A surface that mixes exposed carboxylates with nonpolar side chains sets a binder two chemical tasks: the charges need partners or water, while the nonpolar groups need cover. The site on this target, a Brix domain-containing protein, was such a surface.

Target sequence: MNVKHLSISNYQDIQKISSSVKIIHLRKFASIKLIKKILKKNSGIEKISLSKYVYTRSNSHVFDFIEDNDIEVSIRNKGPGRPNLLETIRI

Starting minibinder, 90 residues: SLEELVRVVAELLRGVAEEFGLSEKHARRIARRFAISAEVGMPGEEVLAEAARRYKRYAGASDEEARRFKRAVRPVYEEFYAYLRREYGQ

Predicted complex (target, then binder):
Amino acid sequence: MNVKHLSISNYQDIQKISSSVKIIHLRKFASIKLIKKILKKNSGIEKISLSKYVYTRSNSHVFDFIEDNDIEVSIRNKGPGRPNLLETIRI
Amino acid sequence: SLEELVRVVAELLRGVAEEFGLSEKHARRIARRFAISAEVGMPGEEVLAEAARRYKRYAGASDEEARRFKRAVRPVYEEFYAYLRREYGQ
Repeated sequence: MNVKHLSISNYQDIQKISSSVKIIHLRKFASIKLIKKILKKNSGIEKISLSKYVYTRSNSHVFDFIEDNDIEVSIRNKGPGRPNLLETIRI
Repeated sequence: SLEELVRVVAELLRGVAEEFGLSEKHARRIARRFAISAEVGMPGEEVLAEAARRYKRYAGASDEEARRFKRAVRPVYEEFYAYLRREYGQ
């Protein structure tokens, strides 16, 4: 089964969330307010992915909130097909 | 992959999870945060503090119990980081 995902950068992008979307990628920021609006639009979201940059800038309680709603958190670097940090950083 | 790292951390965490009565679901969530934190390079003390806070939430634990948990998971975190340096570092 193909899982639909959507990237959003701002509050206006929330309007793009259809009932078929299961994965949301946050390009710019993550906040409890934003997550609440996403879930109001589609309560069936299963995973939220973020870039390293967005993750490290976000208050950790945002991720507690996401997990309390049974949504998985993951890291996805900018750009499709880019390896995760561990595969990219070899010393 | 992130999921492979989550499996590695979950295995390292298994003994502590059993000792502290964490469900498999909650132990896996802590393991996932360890794996993600390693990918983003979060400071170790922040990662350990977050793990303790999450244990406190999951178990309804006291601050003292959360401190015990933090001490118990510190070797797990250190072993995971050593594993990462061997596999992906030098």

The target presented acidic D64, E67, D68, D70 and E72 beside an uncharged patch around Y55, V73 and I75. The starting binder met the acids with basic residues from helices 2 and 3, and laid I36 and V40 against the patch. All structures and effects reported here were computed predictions, not measurements. Each trial was compared with the parent sequence, meaning the best design up to that point.

## Trial 1: G89L

Predicted binding by the G89L variant resembled that of the parent sequence, which was kept. The glycine, in the binder's C-terminal loop, had only grazed target I91. The variant could not be placed reliably, so the leucine's contacts remained unknown.

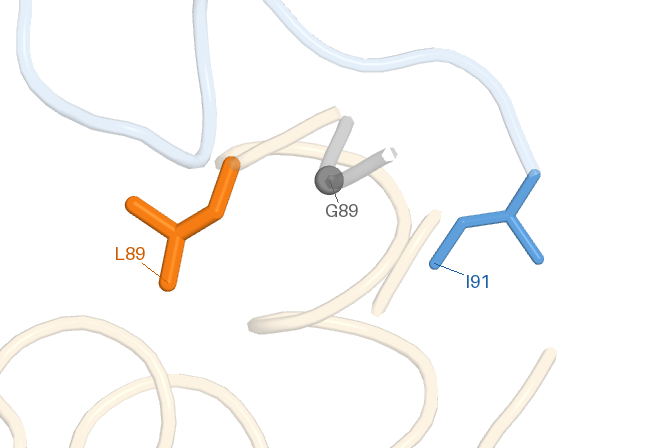
G89L near target I91, with the old side chain in gray, the new one in orange and target residues in blue. Dashes in these pictures mark polar contacts in a single prediction; a bond that most other predictions lack is treated as absent in the text.

## Trial 2: V40G

Were V40G adopted, the model indicated, the target would be held more weakly. On binder helix 2, V40 had rested against target K52, Y55, T56 and I75. The variant gave no dependable pose and was dropped. Glycine probably gave up that packing and may also have loosened the helix.

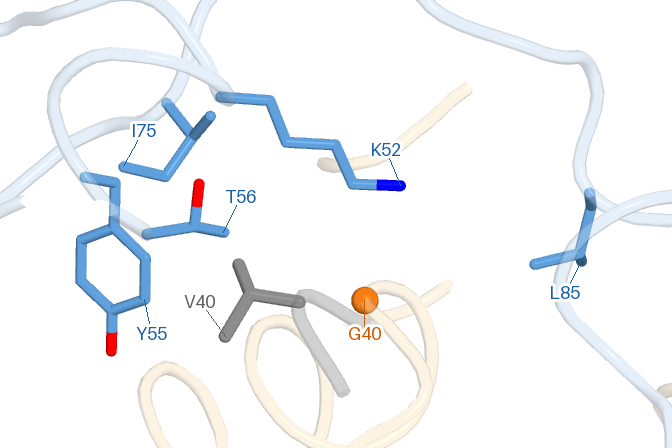
V40G with target K52, Y55, T56, I75 and L85.

## Trial 3: E39M

According to the prediction, E39M made the binder better at holding the target. This helix 2 residue exchanged contact with target L85 for contact with I75, on a strand. A flexible, nonpolar side chain plausibly suited that patch better than a carboxylate. Although binder R53 lost its hydrogen bond to target S60, E39M was carried forward.

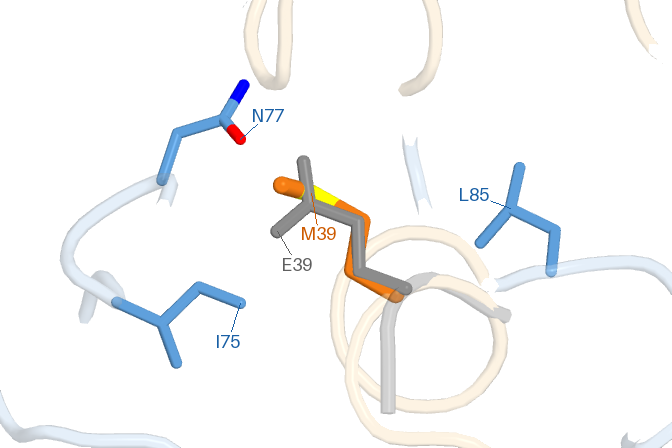
E39M with target I75, N77 and L85, the old binder laid onto the new pose.

## Trial 4: R29A and A38K

With R29A and A38K, both on helix 2, predicted binding weakened sharply, and the pair was discarded. R29 had lain against target E67, hydrogen-bonded to its backbone and formed a salt bridge with D70; A38 had only brushed L85 and T88. Without a trustworthy pose, either the lost contacts or a new charge near nonpolar surface could have been responsible.

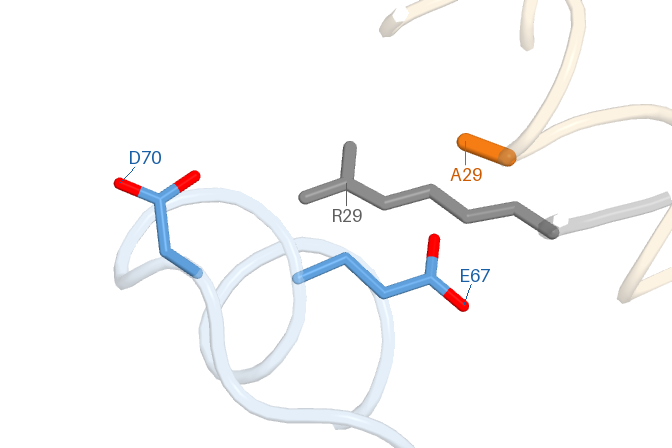
R29A with target E67 and D70.

## Trial 5: M42H and E78Q

Modelled binding by the variant carrying M42H and E78Q matched that of the parent sequence. The loop histidine settled against target Y55, which methionine had hardly reached, and Q78 on helix 4 skimmed target I91. Binder M39 meanwhile left target I75, perhaps offsetting any gain. Neither replacement was kept.

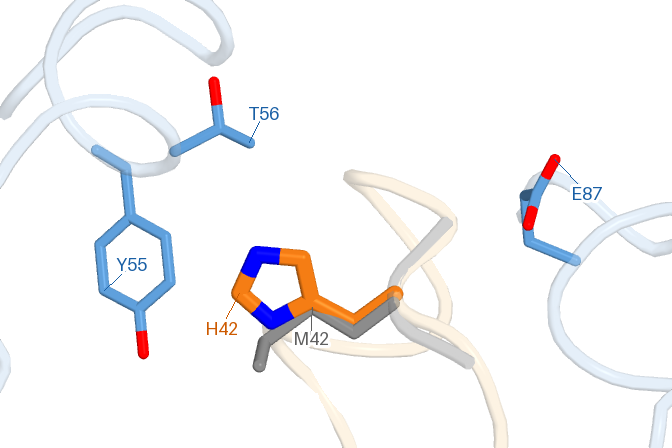
M42H with target Y55, T56 and E87.

## Trial 6: E50Q

Were E50Q adopted, the target would be held about equally tightly, by the model's estimate. On helix 3, glutamine made fuller contact with target S60 than glutamate had, and binder R53 regained its hydrogen bond to that serine. These adjustments apparently counted for little, and the parent sequence stayed.

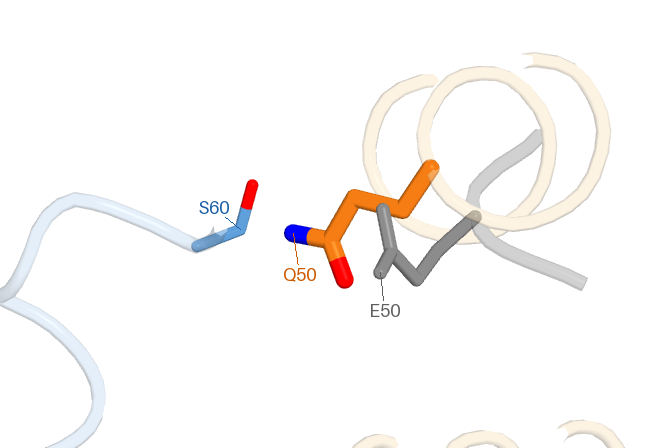
E50Q with target S60.

## Trial 7: S37D

According to the prediction, S37D made the binder far better at holding the target. Serine on helix 2 had lacked a steady partner, whereas aspartate hydrogen-bonded to target Y55. A carboxylate reaches farther than a serine hydroxyl and is a good acceptor for tyrosine, which probably explained the gain. Binder R53 also recovered its bond to target S60, while binder L2 left target S74. S37D joined the parent sequence.

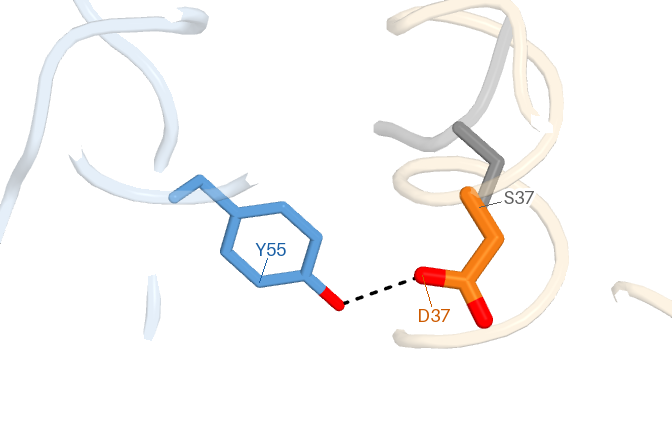
S37D with target Y55.

## Trial 8: V40A

With V40A, computed binding weakened greatly, so valine was retained. Alanine still touched target Y55 but no longer reached K52, T56 or I75, and the pose shifted. New contacts, from binder L2 to target S74 and binder Y81 to target L85, did not compensate. Together with V40G, this suggested that position 40 needed bulk to cover the patch.

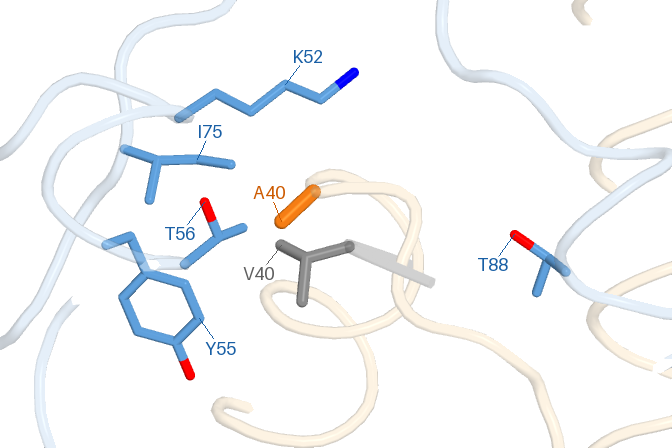
V40A with target K52, Y55, T56, I75 and T88.

## Trial 9: E50D and G89L

The variant with E50D and G89L resembled the parent sequence in predicted binding and was set aside. D50 hydrogen-bonded to target S60, previously only grazed, and L89 met target I89 where glycine had no steady partner. Binder R33, M42 and R53 gained contacts with target S60, T56 and H61, respectively. The richer contacts did not explain the flat result.

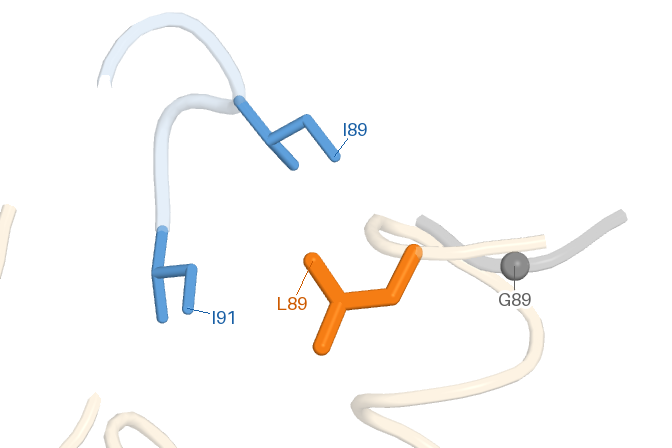
G89L with target I89 and I91, the old binder laid onto the new pose.

## Trial 10: D37Y and M39A

Adopting D37Y and M39A was predicted to leave the target held far more weakly, and neither was kept. The pair removed both the carboxylate that bonded to target Y55 and the methionine that lay on I75. Tyrosine may also have been too large, but the pose was uncertain and the effects could not be separated.

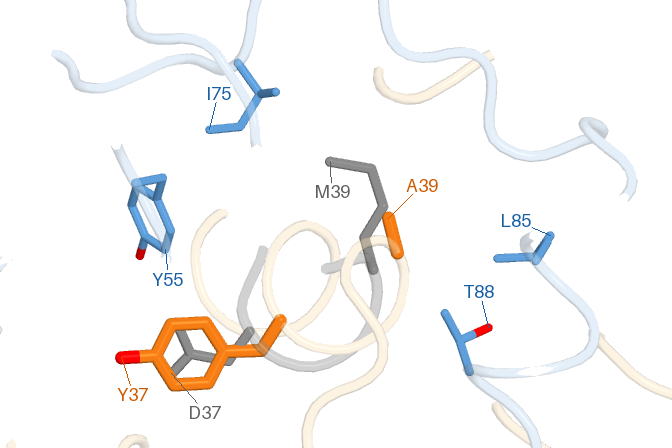
M39A and D37Y with target Y55, I75, L85 and T88.

## Trial 11: R29M and R57M

According to the prediction, R29M and R57M made the binder much worse at holding the target. R29 had engaged target E67 and D70, while R57 on helix 3 had leaned on D64 and paired with D68. No reliable pose emerged. Methionine offers length without charge or hydrogen-bond donors, probably a poor match for this acidic stretch. The parent sequence stood.

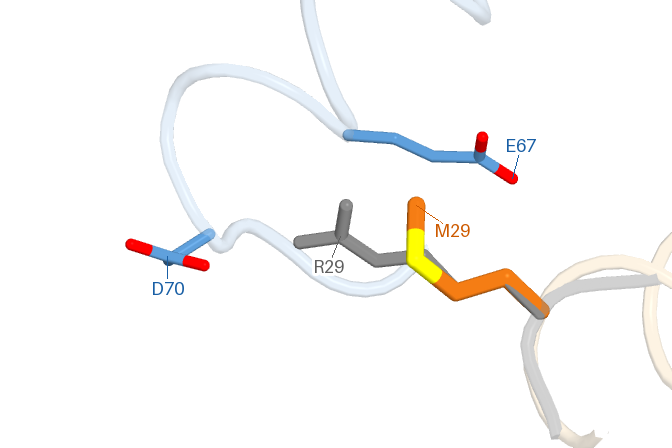
R29M with target E67 and D70, the variant laid onto the earlier design's pose.

## Trial 12: R57L and Y77W

With R57L and Y77W, modelled binding weakened, and both were dropped. Leucine lost the salt bridge to target D68 and scarcely reached D64. On helix 4, W77 lacked the tyrosine's faint contact with target I89, and binder Y58 also lost a hydrogen bond to target E67. The missing charge pair was a likely cause, though it was not isolated.

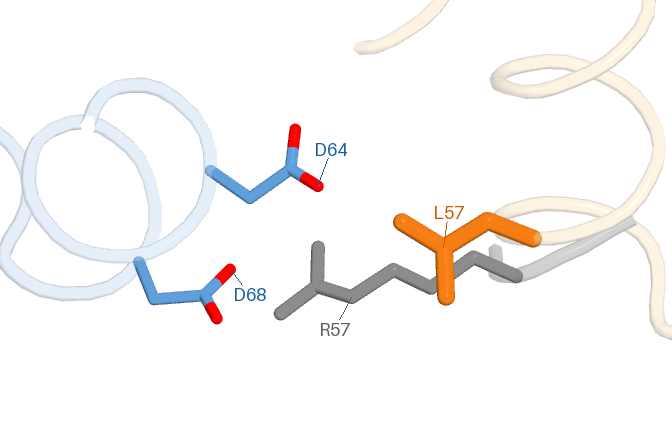
R57L with target D64 and D68.

## Trial 13: R29Q and A38V

Predicted binding by the variant with R29Q and A38V surpassed that of the parent sequence, and both were carried forward. Glutamine gave up the salt bridge to target D70 but still lay against E67 and bonded to its backbone, suggesting that a donor mattered more here than a charge. V38 had no steady target contact. Binder L2 returned to target S74, and binder Y58 lost its bond to E67. Neither replacement could be credited alone.

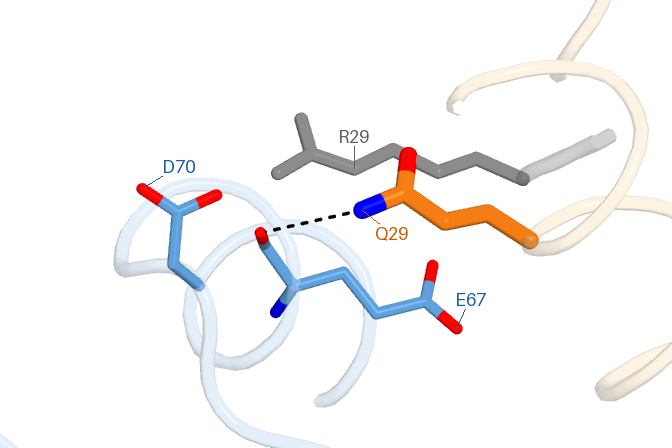
R29Q with target E67 and D70.

## Trial 14: R33V and R54M

Were R33V and R54M adopted, the predicted hold on the target would be far weaker. From helix 2, R33 had formed salt bridges with target D64 and E67, hydrogen-bonded to Y55 and the S60 backbone, and pressed against F63. R54 on helix 3 had merely brushed D64. Losing R33 therefore seemed the likelier cause, although the variant had no credible pose. Both arginines stayed.

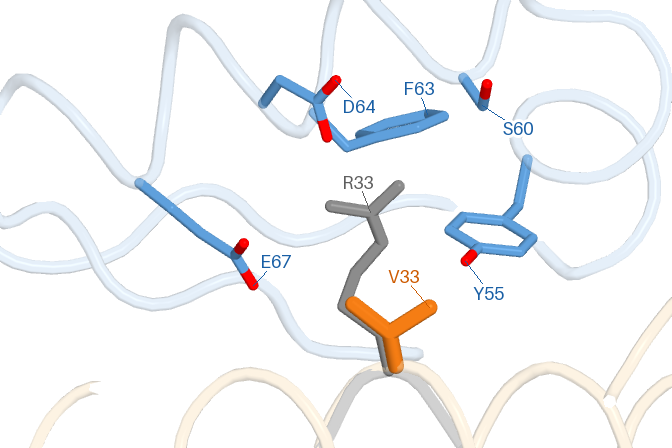
R33V with target Y55, S60, F63, D64 and E67, the variant laid onto the earlier design's pose.

## Trial 15: L2S and F69Y

According to the prediction, L2S and F69Y made the binder no better or worse at holding the target. Serine on helix 1 lost the leucine's contact with target S74, which thus appeared dispensable. Position 69 on helix 4 had no steady target partner before or after. The parent sequence was unchanged.

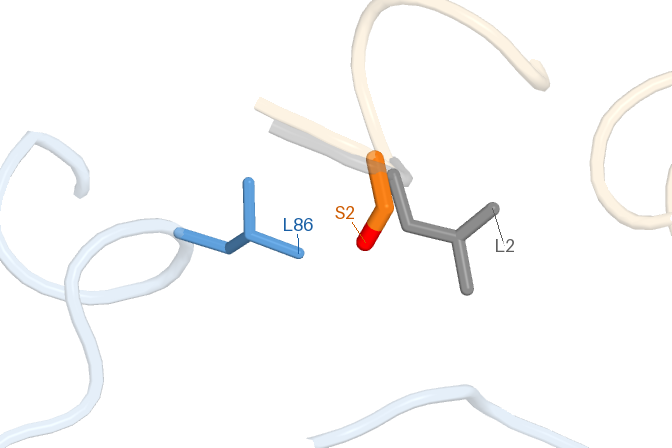
L2S with target L86, the old binder laid onto the new pose.

## Trial 16: E3R and G44Q

With E3R and G44Q, computed binding weakened, and the pair was rejected. E3 on helix 1 had sat near the like charge of target E72, but arginine ended up near target K47, apparently trading one repulsion for another. Position 44 on helix 3 made no lasting target contact either way, so the contacts did not settle the cause.

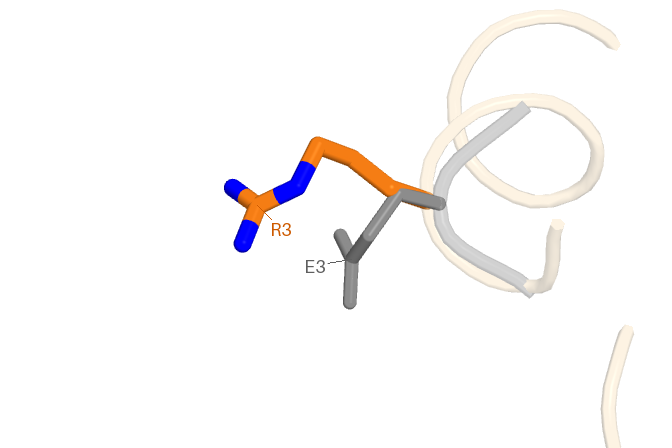
E3R, the old binder laid onto the new pose, with no target residue close enough to be drawn.

## Trial 17: V40L

Predicted binding by the V40L variant was close to that of the parent sequence, which was retained. Leucine kept contact with target K52 and Y55 but not T56. The pose shifted, bringing binder E50 near the like charge of target D64 and pairing binder R54 with target E67. Unlike glycine or alanine, leucine seemed large enough to cover the patch.

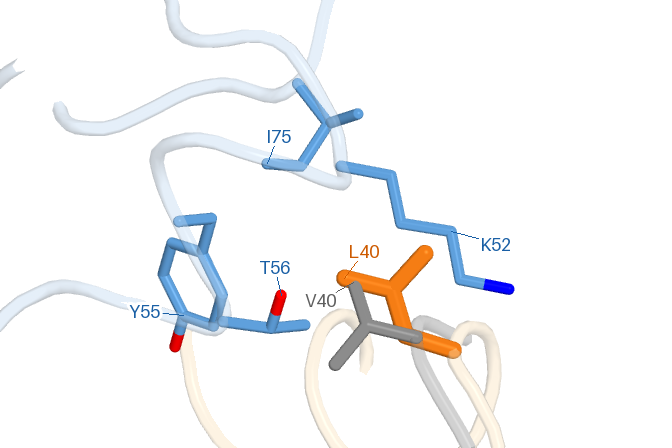
V40L with target K52, Y55, T56 and I75.

## Trial 18: G44T

Were G44T adopted, the target would be expected to be held just as tightly. Neither residue engaged the target steadily. The binder shifted and its R54 gained salt bridges to target D64 and E67, with no evident benefit, so glycine stayed.

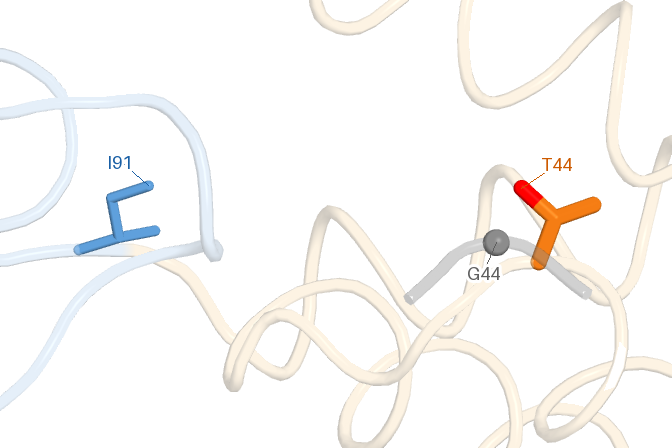
G44T with target I91.

## Trial 19: M42Y

According to the prediction, M42Y left the binder's hold on the target about the same, and it was not adopted. The loop tyrosine lay against target Y55 and T56, where methionine had made no steady contact. In the shifted pose, the binder's V40 backbone bonded to target K52 and its R54 paired with target E67. Binder E50, however, lost its bond to target S60 and approached D64, possibly cancelling those gains.

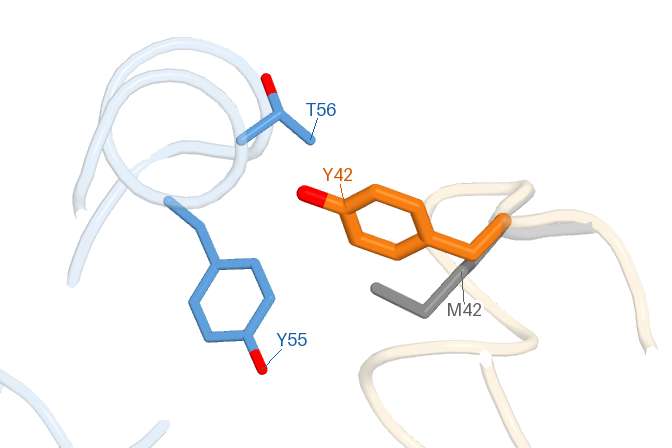
M42Y with target Y55 and T56, the old binder laid onto the new pose.

## What the predictions favored

The best design was the trial 13 variant, carrying R29Q, S37D, A38V and E39M. It ranked far above the start, and its interface was predicted with confidence.

Final sequence: SLEELVRVVAELLRGVAEEFGLSEKHARQIARRFAIDVMVGMPGEEVLAEAARRYKRYAGASDEEARRFKRAVRPVYEEFYAYLRREYGQ

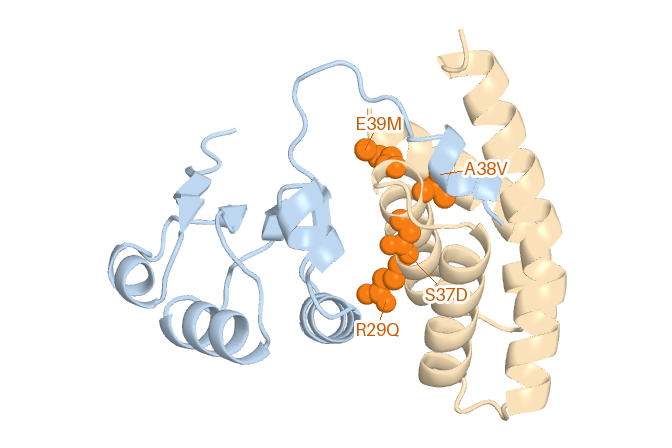
The whole final complex, with the target in pale blue, the binder in pale orange and side chains that differ from the start as orange spheres.

The predictions favored an interface carried by binder helix 2 around target Y55. Aspartate at position 37, accepting a hydrogen bond from that tyrosine, gave the largest gain from a single replacement. Beside it, I36, which was never varied, covered target Y55, V73 and I75, and position 40 called for a nonpolar side chain such as valine or leucine. Methionine was preferred to glutamate at 39, although its contact with target I75 did not persist in the final model.

Along the acidic stretch, the predictions favored keeping binder R33 against target D64 and E67, and binder R57 against D68, though both inferences rested on paired replacements. Binder K25, R32 and R53 paired with target D70, E72 and D64, respectively, but went untested. Position 29 appeared to need a donor for the target E67 backbone, and neutral glutamine sufficed.

The changes to avoid were shrinking position 40 and, on the evidence of pairs, giving up D37 with M39 or placing nonpolar residues at 29, 33 or 57. Reversing the charge at position 3 alongside G44Q was also disfavored. Extra contacts from binder positions 42, 50 and 89 brought no predicted gain.